# Side-chain replacements in a minibinder against a Comamonadaceae minor tail protein

The target is a minor tail protein from Comamonadaceae.

Target sequence: MTVFKPPEAKQPWERMDYAVTYQDWLNGGDVLEDVDAFVECITDPADISLLVDGVEFTANTAKVWIAGGTAGNRYKVTVRSTTQQQRRDESEIIITVKEY

Starting binder sequence: GYSFEIRDDGVVILRFPDGEELEIRNYRNPDAKPTSAWIKNGRLWLRYEGKPPYLFSISLANAKRLLKLLKKQ

Folding the sequences together gives this model.
């Protein structure tokens, strides 16, 4: 499990991509089979304004596309992956949303 | 139900049961055209050629939320 904290805040109107790589975790010819993601607002549990508007993946990397969010809030994006050999991983991305 | 169309310019049009449409374009390569698309397990899946090839997916529920977000902008 890995927690990523991007140094740049996201603005509400931006659509941003965040990558997760699995090269150090995958071995033996294993490859990603599925990647999904979901969002929780840390600073306001009722806030559902940040959404995953797509997930991309290759054999060993994933990219999560994020839209929306409310300025002043922080969000946890959980990225869950499974592999063809049935390994499972969970990684977390902490996103701060600000207006500039 | 749901349907989709892959246009020659690379845009994928996802049609919702209520008649609304979402245009999906590859942001990093706006000219990229998916080589295949399908709906499975409540998600729209797109395969793109690349080095290496890659899959994109979006849940149909989140696609609707995205459409609503875009209309407010």
């Amino acid at each position: 499990m890995t927690v990523f904290k991007p140094p740049e805040a996201k603005q509400p109107w931006e659509r941003m991509d965040y990558a997760v790589t699995y090269q150090d975790w995958l071995n033996g010819g294993d490859v990603l089979e599925d990647v999904d993601a979901f969002v929780e607002c840390i600073t306001d549990p009722a806030d559902i304004s940040l959404l995953v508007d797509g997930v991309e993946f290759t054999a060993n990397t994933a990219k999560v596309w994020i839209a929306g969010g409310t300025a002043g809030n922080r969000y946890k994006v959980t990225v869950r992956s499974t592999t063809q050999q049935q390994r499972r991983d969970e990684s977390e991305i902490i996103i701060t949303v600000k207006e500039y | 139900g749901y349907s989709f169309e892959i246009r020659d310019d690379g845009v994928v049009i996802l049609r919702f049961p209520d008649g609304e449409e979402l245009e999906i374009r590859n942001y990093r390569n706006p000219d990229a055209k998916p080589t295949s698309a399908w709906i499975k397990n409540g998600r729209l899946w797109l395969r793109y050629e690349g080095k290496p090839p890659y899959l994109f997916s979006i849940s149909l529920a989140n696609a609707k939320r995205l459409l609503k977000l875009l209309k407010k902008q």

Every structure and binding outcome described here is a computational prediction, not a measurement.

1. Y54V/F56Y/R65M is predicted to diminish binding, and the starting design remains the parent sequence. In the parent, binder strand residues Tyr54 and Phe56 lie against target Glu56, with Phe56 also covering target Gly54. From the binder helix, Arg65 contacts target Leu51 and hydrogen bonds to the backbone of target Ile48. The variant cannot be placed reliably on the target, so the responsible replacement is unknown.

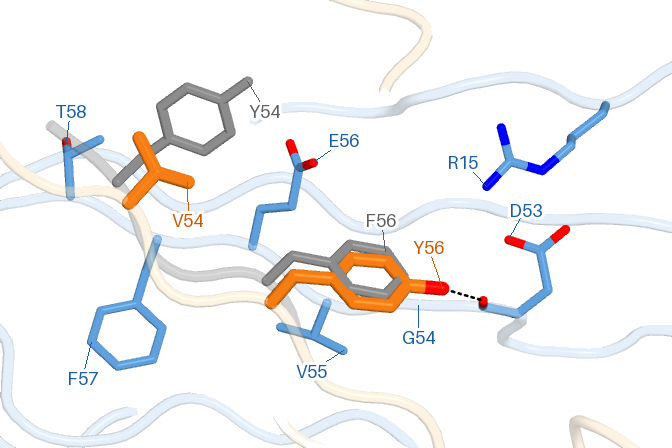
Binder replacements F56Y and Y54V near target Gly54 and Glu56, with old side chains in gray, new ones in orange and target residues in blue. These views use one predicted model apiece and draw its polar contacts as dashes; the text follows the consensus of the predictions, so the two can differ.

2. S57A/R65N is predicted to boost binding and becomes the parent sequence. Binder strand position 57 pairs with target Val55 through a backbone hydrogen bond, which alanine preserves. In the binder helix, Asn65 still touches target Leu51, but the shorter side chain gives up the bond to target Ile48. These contacts do not explain the gain.

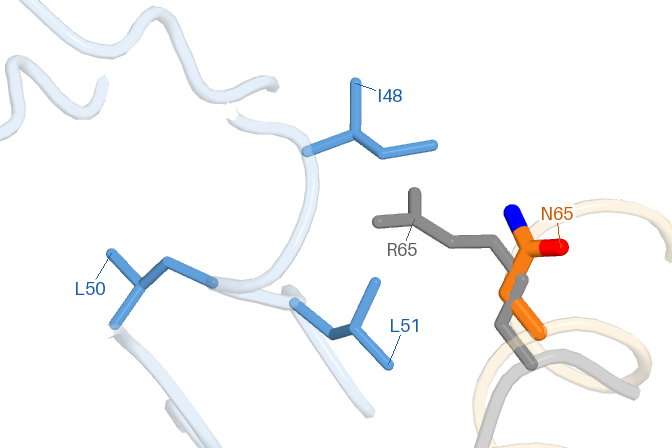
Binder replacement R65N beside target Ile48, Leu50 and Leu51.

3. With Y27W/A57G, predicted binding is greatly reduced. In the parent, binder loop residue Tyr27 rests against target Arg15 and Trp65 and hydrogen bonds to the arginine, while binder Ala57 pairs with target Val55. The variant yields no dependable complex. Tryptophan may be too bulky for the loop site, or glycine may loosen the pairing strand.

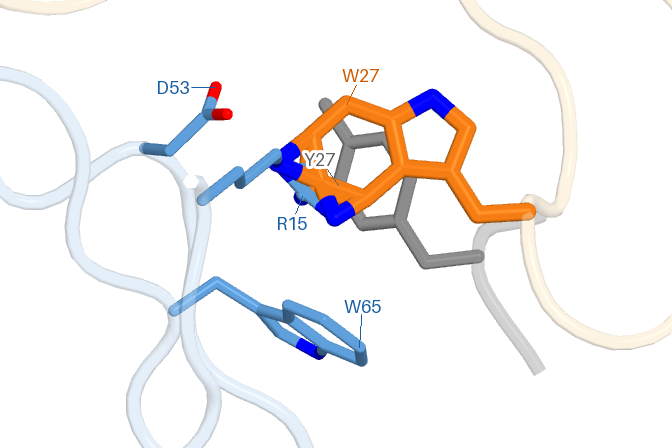
Binder replacement Y27W with target Arg15, Asp53 and Trp65.

4. Y27P/R28D leaves predicted binding essentially unchanged, and the parent sequence is kept. Binder Pro27 retains contact with target Arg15 and Trp65 but loses the hydrogen bond. In the same binder loop, Arg28 forms a salt bridge with target Glu56 while sitting near the positive target Lys63. Asp28 reverses this, pairing with the lysine and facing the glutamate, so the charge effects may roughly cancel.

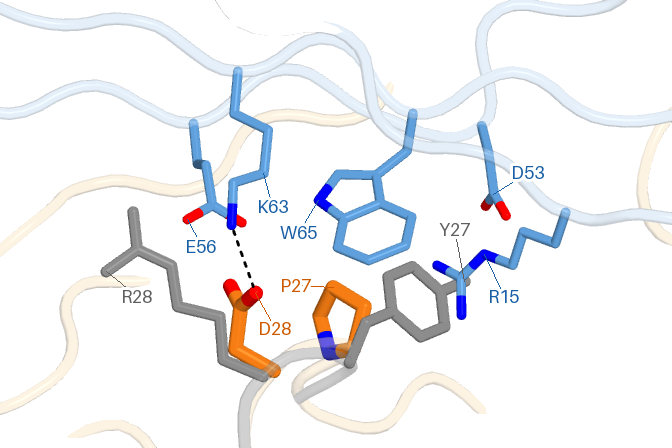
Binder replacements Y27P and R28D with target Arg15, Glu56, Lys63 and Trp65.

5. The R28K/N62Y design is predicted to bind much worse. Lysine conserves the charge with which binder Arg28 engages target Glu56. The more drastic change is in the binder helix, where a large ring replaces Asn62, whose amide hydrogen bonds to the backbone of target Val52. That is a plausible cause, but the replacements are not separated and the variant's position on the target is uncertain.

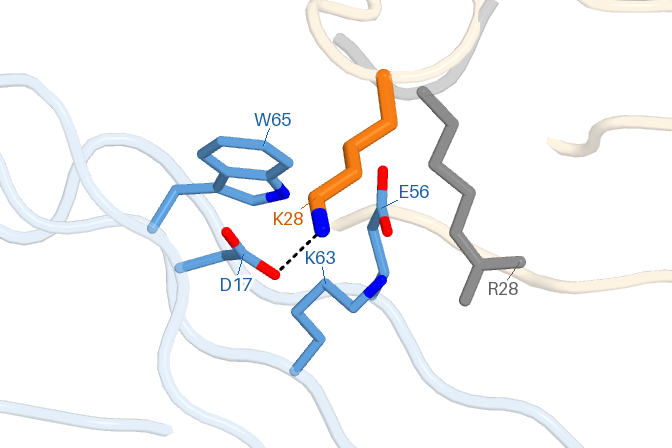
Binder replacement R28K near target Glu56, Lys63 and Trp65.

6. R43W/F56S is predicted to diminish binding sharply. In the parent, binder strand residue Arg43 forms salt bridges with target Asp34 and Asp36 and bonds to the backbone of target Val35. Tryptophan cannot complement this acidic pair, and serine lacks the ring that binder Phe56 lays over target Gly54 and Glu56. Either loss could explain why no credible binding mode emerges.

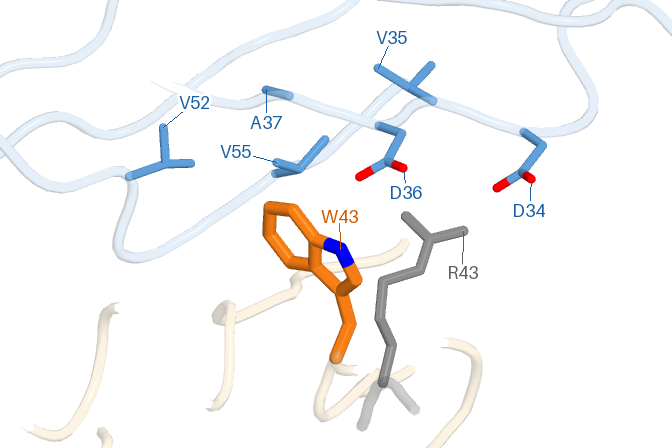
Binder replacement R43W opposite target Asp34, Val35 and Asp36.

7. With R43K/A57S/N65R, predicted binding is greatly improved, and this design becomes the parent sequence. Binder Lys43 keeps the bonds to target Asp34, Val35 and Asp36, binder Ser57 still pairs with target Val55, and binder Arg65 regains the backbone of target Ile48. Elsewhere, binder Tyr27 gains a hydrogen bond to the backbone of target Asp53, while binder Trp45 and Asn62 pick up target Asp34 and Leu51, respectively. Because A57S and N65R are reversions, R43K alone accounts for the advantage over the starting design. Lysine may supply the same charge in a slimmer form that lets the neighboring surfaces settle together.

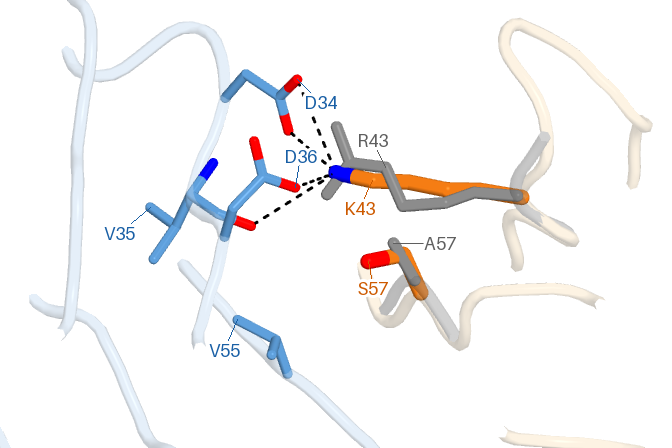
Binder replacements R43K and A57S with target Asp34, Val35, Asp36 and Val55.

8. The W45L/L55W/R65Y design is predicted to bind far worse. In the parent, binder strand residues Trp45 and Leu55 both contact target Phe57, and Leu55 also pairs with its backbone. Exchanging the large and small side chains may spoil this hydrophobic fit, while tyrosine is unlikely to reproduce the bond from binder Arg65 to target Ile48. The modelled complex is too uncertain to check either idea.

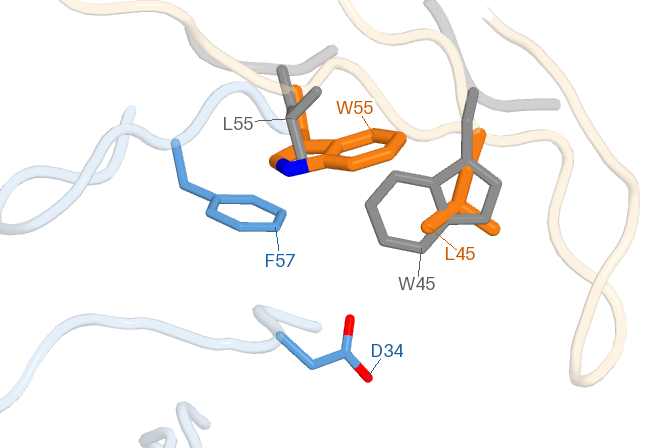
Binder replacements L55W and W45L around target Asp34 and Phe57.

9. Y27F/N29D strongly reduces predicted binding. Binder Phe27 stays against target Arg15 and Trp65 but, lacking the hydroxyl, loses the hydrogen bond to target Asp53, along with its contact there. Binder loop position 29 has no consistent target contact as either residue. The missing bond is a likely contributor, although an indirect effect of the new negative charge cannot be excluded.

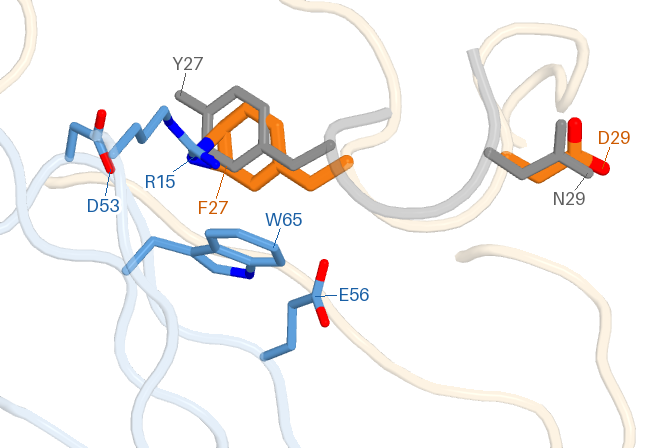
Binder replacements Y27F and N29D with target Arg15, Asp53, Glu56 and Trp65.

10. For Y27E/W45N/R65W, predicted binding is greatly reduced. The binder loses the Tyr27 ring that meets target Arg15, Asp53 and Trp65, the Trp45 ring that meets target Asp34 and Phe57, and the Arg65 side chain that bonds to target Ile48. No reliable arrangement is found, perhaps because several separate anchors are disturbed at once.

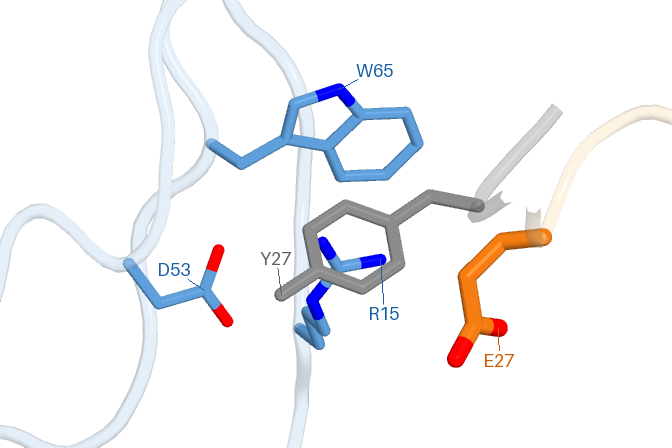
Binder replacement Y27E near target Arg15, Asp53 and Trp65.

11. Y27F/L69R is predicted to diminish binding substantially. Binder Phe27 keeps its contacts with target Arg15, Asp53 and Trp65 but cannot hydrogen bond to the Asp53 backbone. In the binder helix, Leu69 only grazes target Leu51 and Ala67, whereas Arg69 bonds to the backbone of target Ser49. Together with design 9, this suggests that the tyrosine hydroxyl matters and that the new helix bond does not replace it.

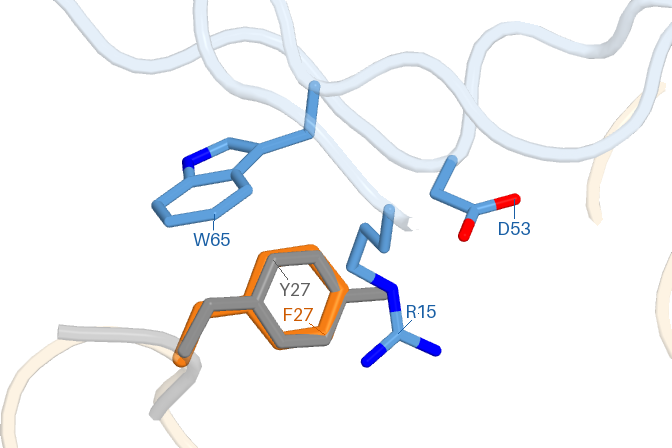
Binder replacement Y27F against target Arg15, Asp53 and Trp65.

12. The R28A/L55N/L69E design is predicted to bind worse. Binder Ala28 touches target Trp65 but forfeits the salt bridge to target Glu56, and binder Glu69 only brushes target Leu51. Binder Asn55 keeps both backbone pairing and contact with target Phe57, though a polar amide is probably a poorer partner for that ring. Binder Tyr27 also disengages from target Asp53 and Trp65, so part of the cost may be indirect.

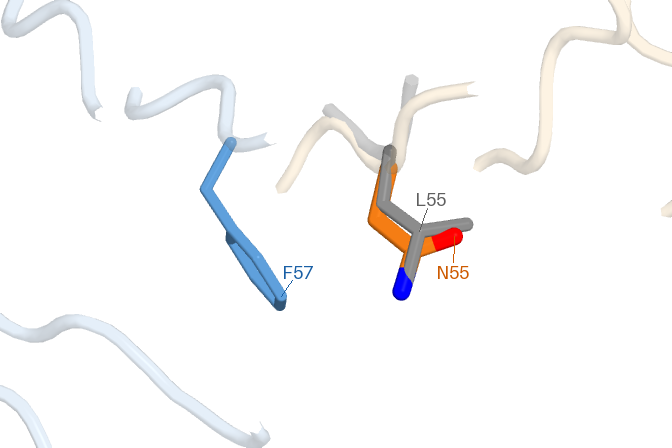
Binder replacement L55N beside target Phe57.

13. With Y27Q/L69I, predicted binding is sharply reduced. Binder Gln27 hydrogen bonds to target Arg15 and still meets target Trp65, but no longer reaches target Asp53. Binder Ile69, like the leucine it replaces, is marginal to the interface. Loss of the tyrosine ring and its bond to the target backbone is therefore the likelier cause.

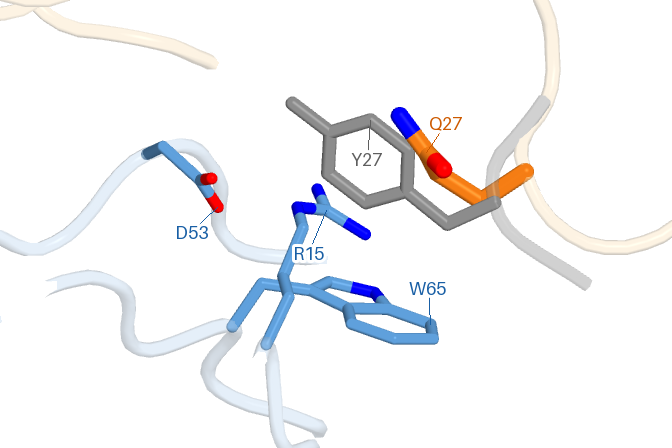
Binder replacement Y27Q with target Arg15, Asp53 and Trp65.

14. P52I/L69R is predicted to boost binding and is carried forward as the parent sequence. Binder loop residue Ile52 contacts target Thr58 as proline does, and binder Tyr54 now joins it there. Binder Arg69 makes firmer contact with target Leu51 than leucine does, presumably through its long aliphatic stem. Either replacement could supply the gain. The presence of L69R here also supports Y27F as the liability in design 11.

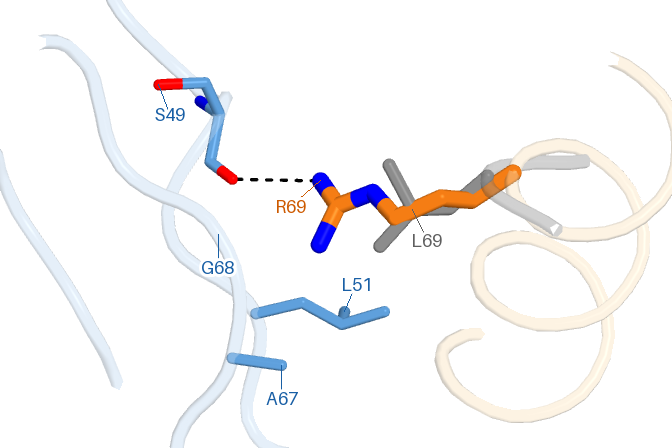
Binder replacement L69R near target Ser49, Leu51 and Ala67.

15. Predicted binding is about the same with Y27F/L66R, and the parent sequence is retained. Binder Phe27 keeps the ring contacts but loses the bond to the backbone of target Asp53. In the binder helix, Leu66 simply rests against that aspartate, whereas Arg66 also hydrogen bonds to its backbone. Arginine may thus stand in for the missing hydroxyl, which would explain why Y27F is tolerated here, unlike in designs 9 and 11.

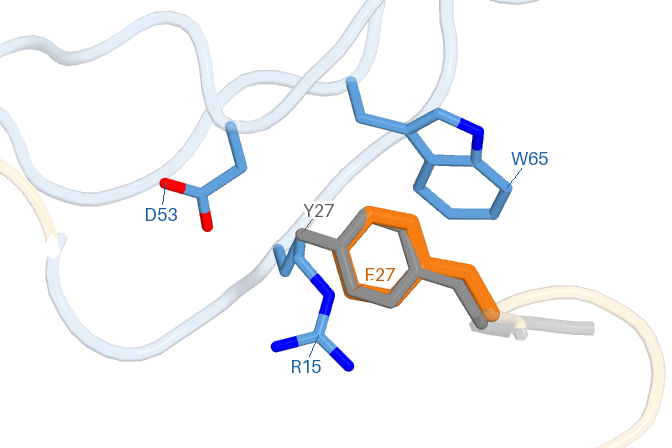
Binder replacement Y27F beside target Arg15, Asp53 and Trp65.

16. The V11T/L55S/L66R design is predicted to bind worse. Binder strand position 11 has no persistent target contact before or after. Binder Ser55 still pairs with and touches target Phe57 but offers less hydrophobic surface. With tyrosine present at binder position 27, Arg66 sits near the like-charged target Arg15 instead of engaging target Asp53. Binder Tyr27, Ile52 and Arg69 also lose packing against target Asp53, Thr58 and Leu51, respectively. Poorer packing and charge repulsion may both contribute.

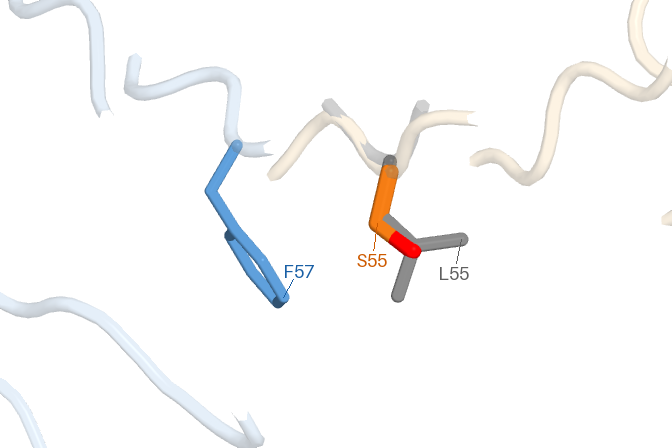
Binder replacement L55S next to target Phe57.

Design 14 is the best overall. It differs from the starting sequence by R43K/P52I/L69R and is predicted to bind far better, with a confidently modelled interface.

Final binder sequence: GYSFEIRDDGVVILRFPDGEELEIRNYRNPDAKPTSAWIKNGKLWLRYEGKIPYLFSISLANAKRLLKRLKKQ

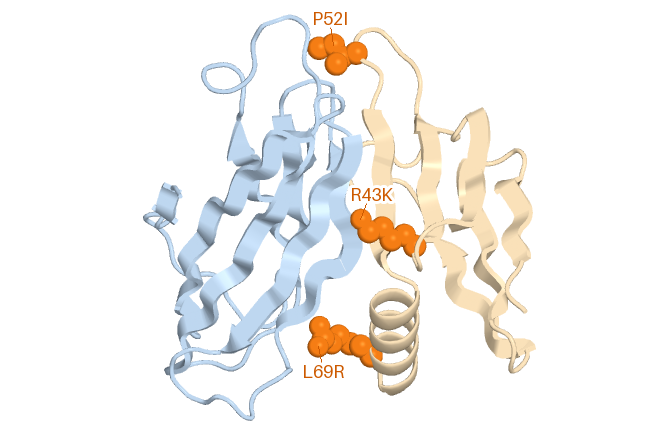
The final complex, with the target in pale blue, the binder in pale orange and the side chains changed by R43K/P52I/L69R as orange spheres.

The predictions favor a binder strand whose backbone at positions 55 and 57 pairs with target Phe57 and Val55. Serine and alanine both maintain the pairing at binder position 57. Around this strand, the favored binder places Trp45 and Leu55 against target Phe57, and Ile52, Tyr54 and Phe56 along target Gly54 to Thr58. Designs that make binder position 55 or 56 polar, or replace Trp45, are predicted to bind worse, although each carries other replacements too.

The best-isolated preference is at binder position 43, where lysine is favored over arginine opposite target Asp34 and Asp36. Binder position 27 favors tyrosine, whose ring meets target Arg15 and Trp65 while it bonds to the backbone of target Asp53. Once formed, that bond appears worth keeping unless another residue supplies it. In the binder helix, the predictions favor the donors Asn62 and Arg65 for the backbones of target Val52 and Ile48, with Leu66 against target Asp53 and Arg69 against target Leu51. Neither charge is clearly preferred at binder position 28, between target Glu56 and Lys63. Aromatic residues at binder positions 43, 62 and 65 appear only in combinations with large predicted losses and are best avoided.